User: What chemical problem does this site on ribulose-phosphate 3-epimerase pose for a 64-residue minibinder?

Target: MHFVPNITFGHPVVESLRKQLGQDPFFDMHMMVSRPEQWVKPMAVAGANQYTFHLEATENPGALIKDIRENGMKVGLAIKPGTTVEYLAPWANQIDMALVMTVEPGFGGQKFMEDMMPKVHWLRTQFPTLDIEVDGGVGPDTVQKCAEAGANMIVSGSAIMKSDDPRSVINLLRNVCSEAAQKRSLDR

Starting binder: MSEEEKRVSLEFYVDLDKLSEEEAKKVIEEVKEKIKEFKKVGVRRLKIVPFKSSNPEWVPPEAQ

A model of the two together, with the target as the first chain:
């Protein structure tokens, strides 16, 4: 038996953010790590609302999903650009959100990969009510393609942070996704 | 969370290996300022990407 590290409290920085920001903000922990099983409880204790892990990082997604939910968090499941989208199918009815990376995982500044849109389309077609998020190079010039493919959740960093009018950017991103979602429901 | 509230997430990265007490204070204050500003427009969803630049377990799998 190894000596268990102090896993009964969460990561200090995430805990401090929760304390300083109050209970209102929703924390989605995007865990781009090789051993996602090891951080479920620490992030839950720190005040996370959702744990998003990469399919490629675990040999047992089912057990990880169960552990995340038992710790009171919502489940996100992400795939890298090189991962076949159909590999999400066994888990799609057990998760709260699918994340299609539109850049390779890592830091910002990478260019949006338009060729990931068929994955988004496939997920939306197969799972009409699934929340589908895109992350990587998404902003005013790329969001229309994402929304038309079926994404309803957008991660944006630099497009918002660099803008002279962040409110306008946020409203644009929301409106594009909302209009595409409404159009899909009317076409049914 | 409403459909509108979940549509946009604000993303930021947290390098856990660069957290001296002063660096931690700076990160927290920067996030606090941005959250205050964006709450005015209803952004409630934060995508937080923790990592450890010195620990391979926190680096994207393809980088190891």
């Amino acid at each position: 038996m190894h000596f268990v590290p102090n896993i009964t409290f969460g990561h200090p920085v995430v805990e401090s953010l929760r304390k300083q920001l109050g209970q209102d903000p929703f924390f989605d922990m995007h865990m781009m790590v090789s051993r996602p099983e090891q951080w479920v409880k620490p992030m839950a204790v720190a005040g996370a609302n959702q744990y998003t892990f990469h399919l490629e990082a675990t040999e047992n997604p089912g057990a990880l999903i169960k552990d995340i939910r038992e710790n009171g968090m919502k489940v996100g499941l992400a795939i890298k650009p090189g991962t076949t989208v159909e590999y999400l199918a066994p888990w799609a009815n057990q998760i709260d959100m699918a994340l299609v990376m539109t850049v390779e995982p890592g830091f910002g500044g990478q260019k949006f990969m338009e060729d990931m849109m068929p994955k988004v389309h496939w997920l939306r077609t197969q799972f009409p009510t699934l929340d589908i998020e895109v992350d990587g190079g998404v902003g005013p010039d790329t969001v229309q393609k994402c929304a038309e493919a079926g994404a309803n959740m957008i991660v944006s960093g630099s497009a918002i942070m660099k803008s002279d009018d962040p409110r306008s950017v946020i409203n644009l991103l929301r409106n594009v996704c909302s209009e595409a979602a409404q159009k899909r429901s009317l076409d049914r | 969370m409403s459909e509108e509230e979940k549509r946009v997430s604000l993303e930021f990265y947290v390098d856990l290996d660069k957290l001296s007490e002063e660096e931690a204070k700076k990160v927290i204050e920067e996030v606090k300022e941005k959250i205050k500003e964006f709450k005015k427009v209803g952004v409630r969803r934060l995508k937080i990407v923790p990592f450890k630049s010195s620990n391979p377990e926190w680096v994207p799998p393809e980088a190891q």

Model: The site mixes strand backbones that need hydrogen-bond partners, nonpolar side chains that favor burial, and charged groups that are costly to bury unpaired. One small fold has to accommodate all three. The structures here are computed, and every outcome reflects a prediction about the interface, not a measured affinity.

User: What does L46K+P50Y do?

Model: Predicted affinity decreases sharply. Binder L46 originally rests against target P25 and F27, but this candidate cannot be placed reliably. Putting a charge in that nonpolar spot may be costly, though neither replacement is tested alone.

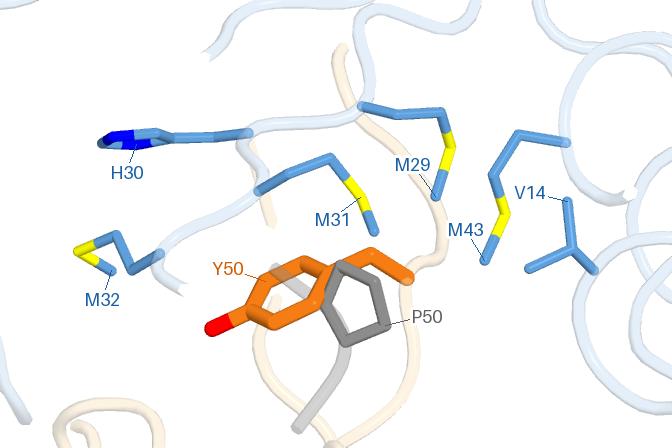
P50Y laid onto the earlier pose near target V14, M29 and M31, with the old side chain gray, the new one orange and target residues blue. These views use one predicted model apiece and draw its polar contacts as dashes; the text goes by what most predictions agree on, which may be fewer bonds.

User: And L19Y+K40D?

Model: It outperforms the start in silico and becomes the best design so far. Binder loop position 19 moves from target V13 to P12, while D40 forms a salt bridge with target R167 where lysine had no steady partner. Charge pairing may help, but either replacement could be responsible.

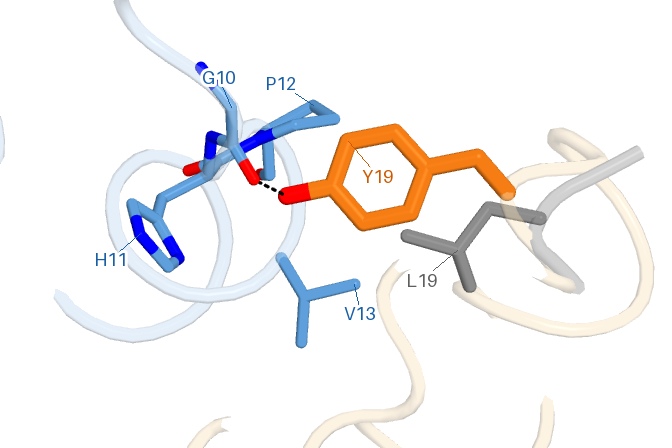
L19Y beside target P12 and V13.

User: Building on that, R45M+E57Q?

Model: Predicted affinity decreases greatly. Binder R45 lies against target F26 and M153 and pairs with D28; methionine instead meets target L17 and M29 in a shifted pose. Position 57 has no steady contact either way, so the lost salt bridge is a plausible cause.

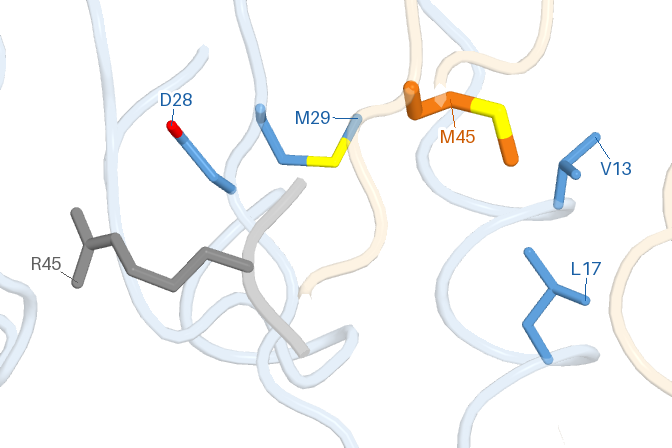
R45M near target L17, D28 and M29, with the old binder laid onto the new pose.

User: What about R7F?

Model: Predicted affinity is essentially unchanged, so R7 stays. In the binder's first helix, phenylalanine loses arginine's hydrogen bonds to target N152 and S178, but keeps the backbone bond to I154 and the packing against R174, C177 and S178.

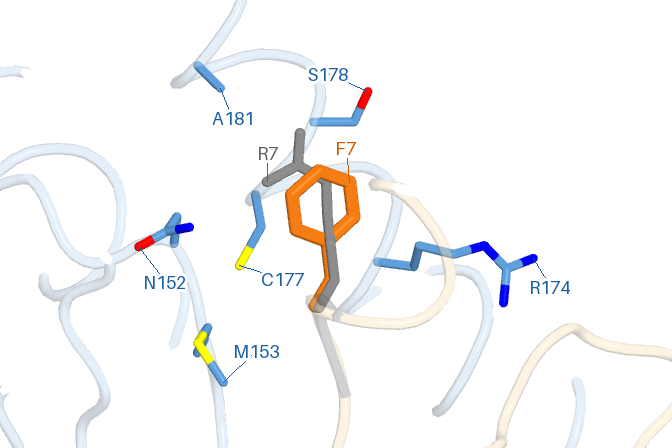
R7F beside target R174, C177 and S178.

User: How does K6L+K32W fare?

Model: It underperforms badly in silico. Binder position 6 loses its salt bridge with target D131 and moves to N152, R174 and C177 as the pose changes. Binder W32 still touches target Q20 and L21, without lysine's hydrogen bond to Q20. Either polar loss could matter.

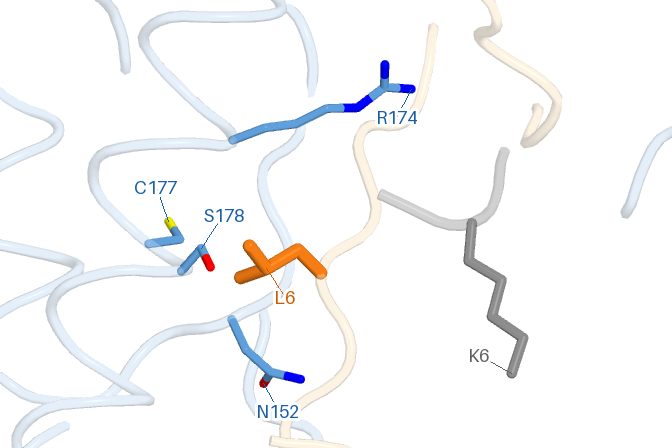
K6L near target N152, R174 and C177, with the old binder laid onto the new pose.

User: And R7M+E11K?

Model: The prediction is about level, and neither is kept. Binder K11 turns a like-charge encounter with target D135 into a salt bridge, while M7 preserves packing but loses side-chain hydrogen bonds. The better charge match brings no evident net benefit.

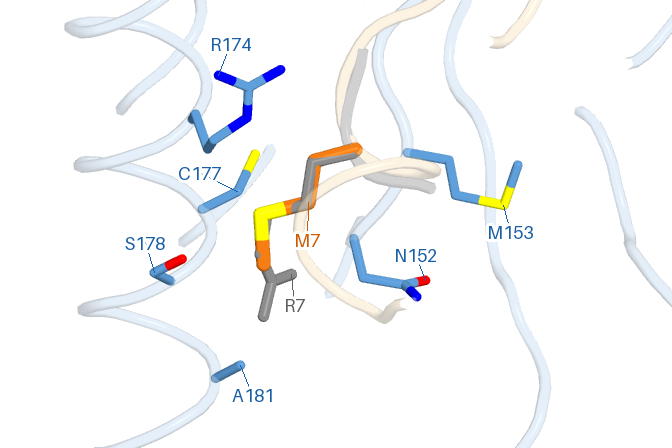
R7M beside target N152, R174 and S178.

User: Does Q64H matter?

Model: Predicted affinity holds steady, and Q64 stays. Neither side chain at the binder's terminus makes lasting contact with the target.

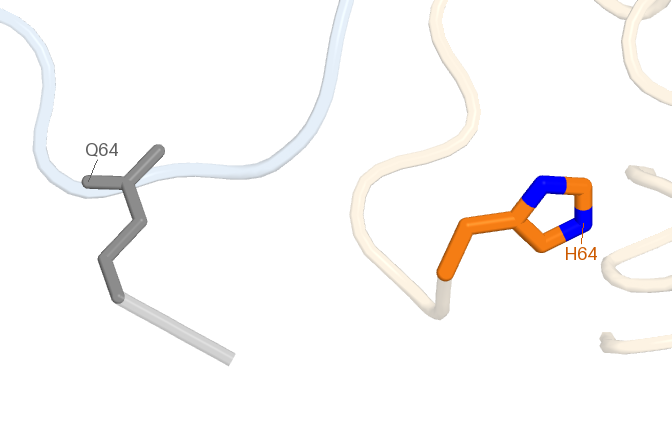
Q64H, with the old binder laid onto the new pose and no target residue close enough to draw.

User: What happens with R7L+I48T?

Model: There is a large decrease in predicted affinity. Binder I48 lies against target F27 and M29; in a shifted pose, threonine meets M31 and V33 and loses the backbone bond to D28. Binder L7 gives up packing on target C177 and S178. Since position 7 tolerates other nonpolar residues, disturbed strand pairing at 48 seems the likelier cause, though it is not isolated.

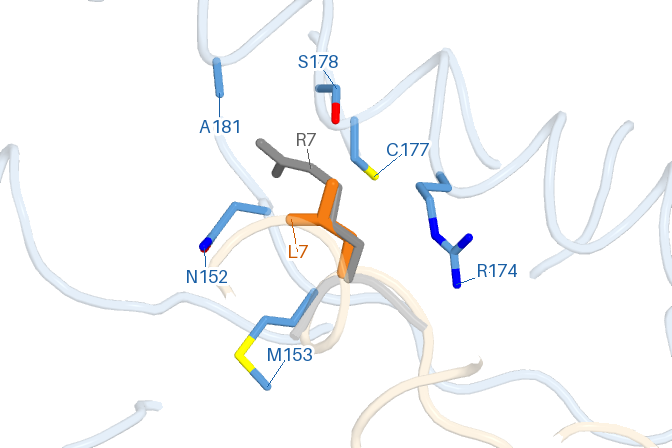
R7L near target R174, C177 and S178.

User: And P50F?

Model: Predicted affinity increases, making this the best design so far. On the binder's second strand, proline touches target M29 and M31. Phenylalanine also reaches G10, V14 and M43, and forms backbone hydrogen bonds with target H30 and M32. It probably helps by filling a nonpolar pocket and supplying the backbone NH that proline lacks. The earlier tyrosine came with L46K, so that result need not argue against a ring here.

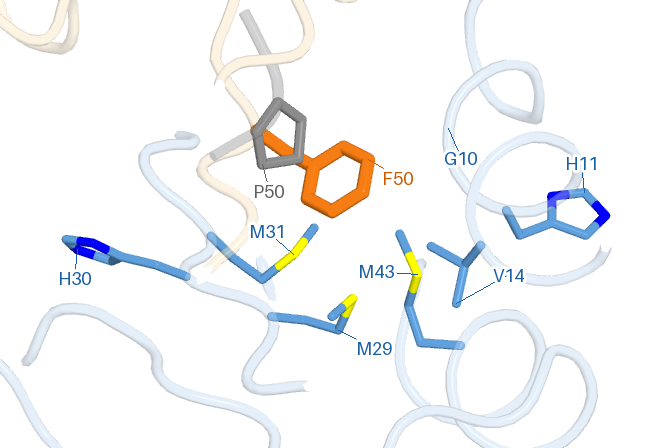
P50F among target G10, V14, M29, M31 and M43.

User: With F50 in place, R45I+K47F?

Model: This candidate underperforms in silico. Binder R45 and K47 both pair with target D28, and K47 also with E133. Those bridges vanish and the pose shifts, placing I45 against target F27, and F47 among V14, L17, F27 and M29. The new packing apparently cannot make up for the charge pairing.

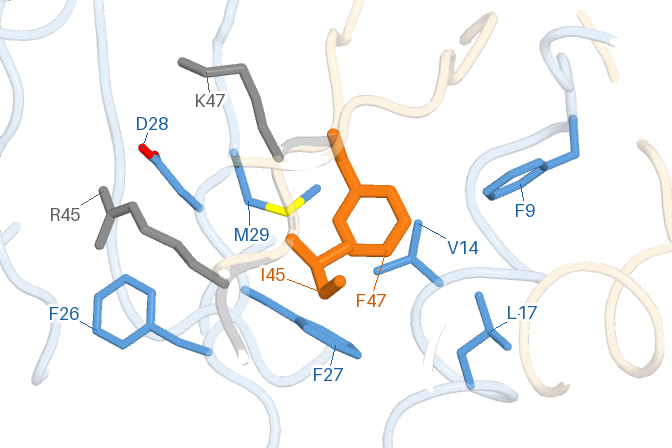
R45I+K47F near target L17, F27, D28 and M29.

User: What about E62N?

Model: Little changes in predicted affinity, so E62 stays. This binder loop residue only grazes target G137, G157 and S158, and asparagine finds no stable partner.

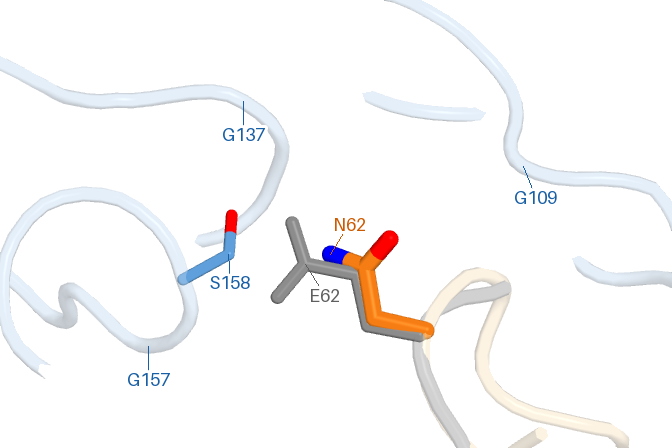
E62N near target G137, G157 and S158.

User: And Y19L+I35Y?

Model: The pair outperforms the best design so far in silico, and both carry forward. In the binder's second helix, I35 hardly reaches target L21, whereas tyrosine lies against L21 and P25. Restored binder L19 touches target T8, where Y19 had most recently met N6 and F9. The larger residue at 35 may close a gap, but the credit cannot be divided.

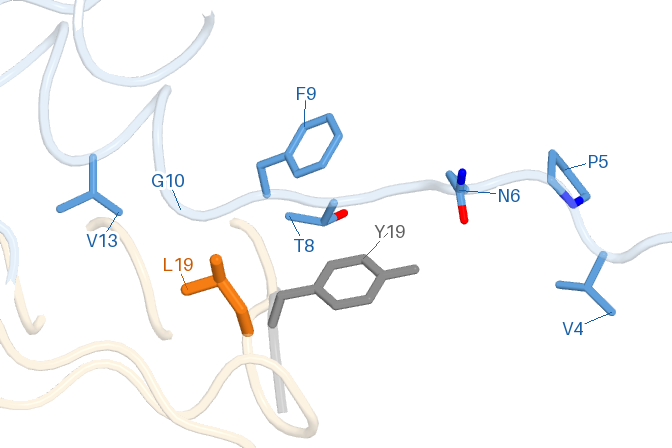
Y19L near target N6, T8 and F9.

User: How about V49Y+F50L?

Model: It ties in silico and is set aside. Binder Y49 adds hydrogen bonds to target H30 and D135. Binder L50 retains the backbone bonds and methionine contacts but loses target G10 and V14. A gain and a loss may cancel.

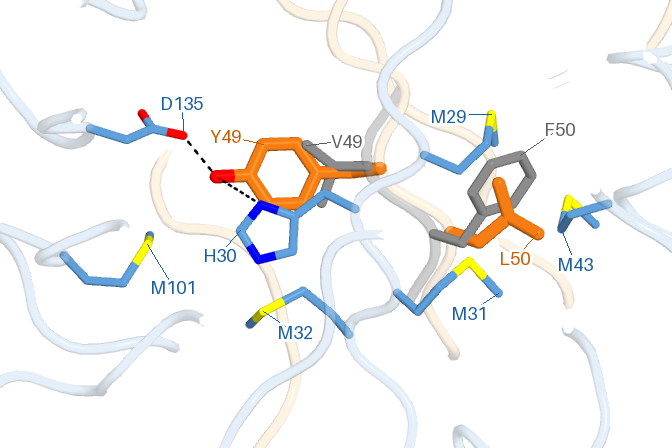
V49Y+F50L near target H30, M31, M43 and D135.

User: And L19Q+K34L?

Model: Predicted affinity stays about the same, so neither is kept. Binder position 19 trades target T8 for F9, and position 34 loses contact with target M161. A new salt bridge from binder E37 to target R167 may compensate.

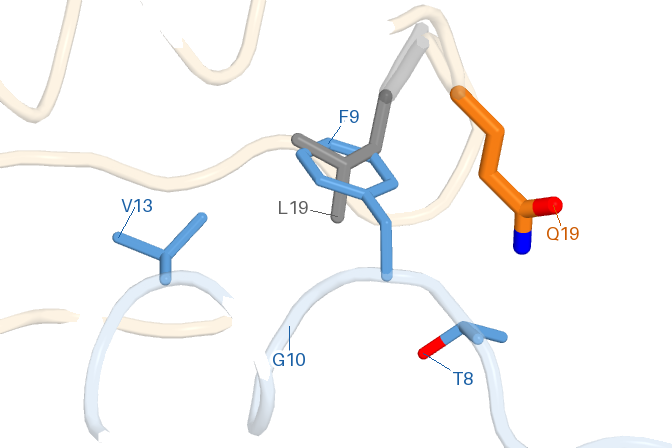
L19Q beside target T8 and F9.

User: What does R7F do in this background?

Model: Again it makes no clear difference in silico, and R7 remains. The ring extends its packing to target A181 while giving up the hydrogen bonds to N152 and S178.

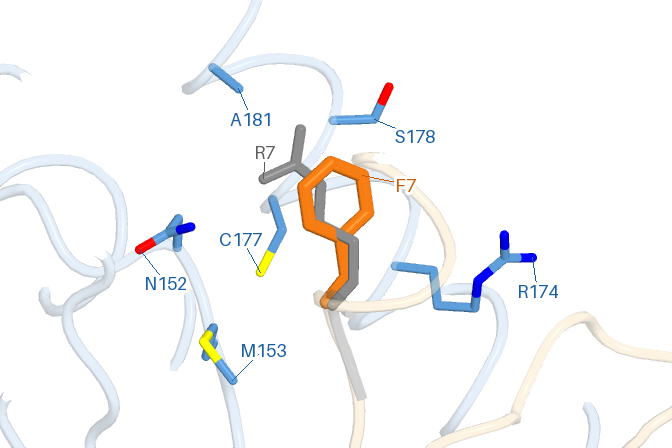
R7F near target R174, S178 and A181.

User: And S9V+D40K?

Model: The computed result is level, and neither carries forward. Binder V9 keeps its backbone bonds to target I154 and S156 and adds packing on I154. Binder K40 loses the bridge to target R167, while binder E4 gains one to target R174. The bridge at 40 thus seems dispensable in this combination.

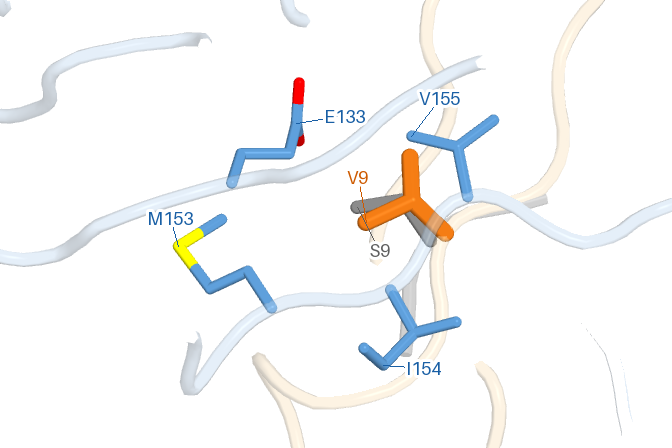
S9V beside target I154 and V155.

User: What about R7K+E57K?

Model: Predicted affinity is effectively unchanged, and the pair is not kept. Binder K7 preserves arginine's packing and its hydrogen bond to target S178, though not the one to N152. Binder position 57 bonds to target K80 through its backbone with either side chain.

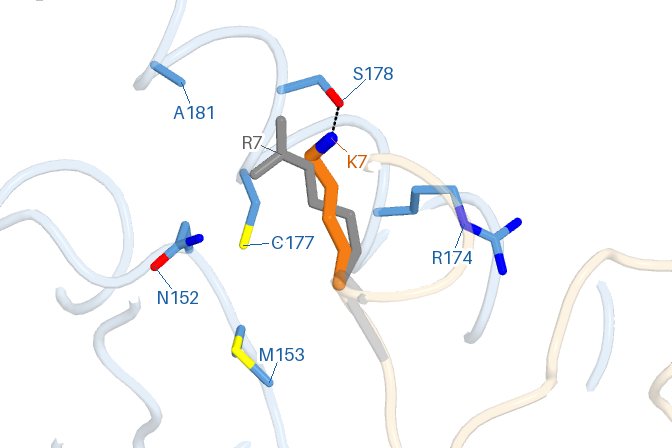
R7K near target N152, R174 and S178.

User: Which design is best overall?

Model: The one carrying I35Y+K40D+P50F, which far outperforms the start in silico and has a confidently predicted interface: MSEEEKRVSLEFYVDLDKLSEEEAKKVIEEVKEKYKEFKDVGVRRLKIVFFKSSNPEWVPPEAQ

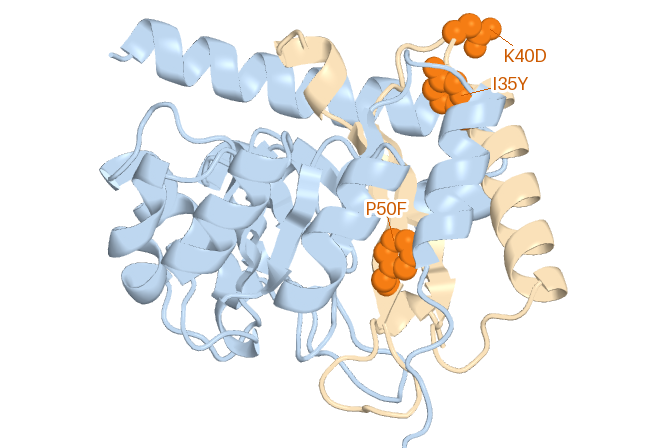
The whole complex, with the target pale blue, the binder pale orange and side chains that differ from the start as orange spheres.

User: So what does this target want from a binder?

Model: The predictions favor backbone pairing on two fronts: binder S9 with target I154 and S156, and binder positions 46, 48 and 50 with the target stretch from F26 to M32. Along that second strand, side-chain chemistry alternates. Nonpolar residues suit 46, 48 and 50, with F50 the only gain traced to a single replacement, while positive residues at 45 and 47 meet the target's acidic D28 and E133.

Binder Y35 against target L21 and P25, and D40 beside target R167, belong to favored candidates, though neither is tested alone. Binder position 7 accepts several long or aromatic side chains, and 62 and 64 tolerate the replacements tried. The predictions disfavor candidates that put charged or polar residues at 46 or 48, remove the positive charges at 45 and 47, or make both K6 and K32 nonpolar, although each warning comes from paired replacements.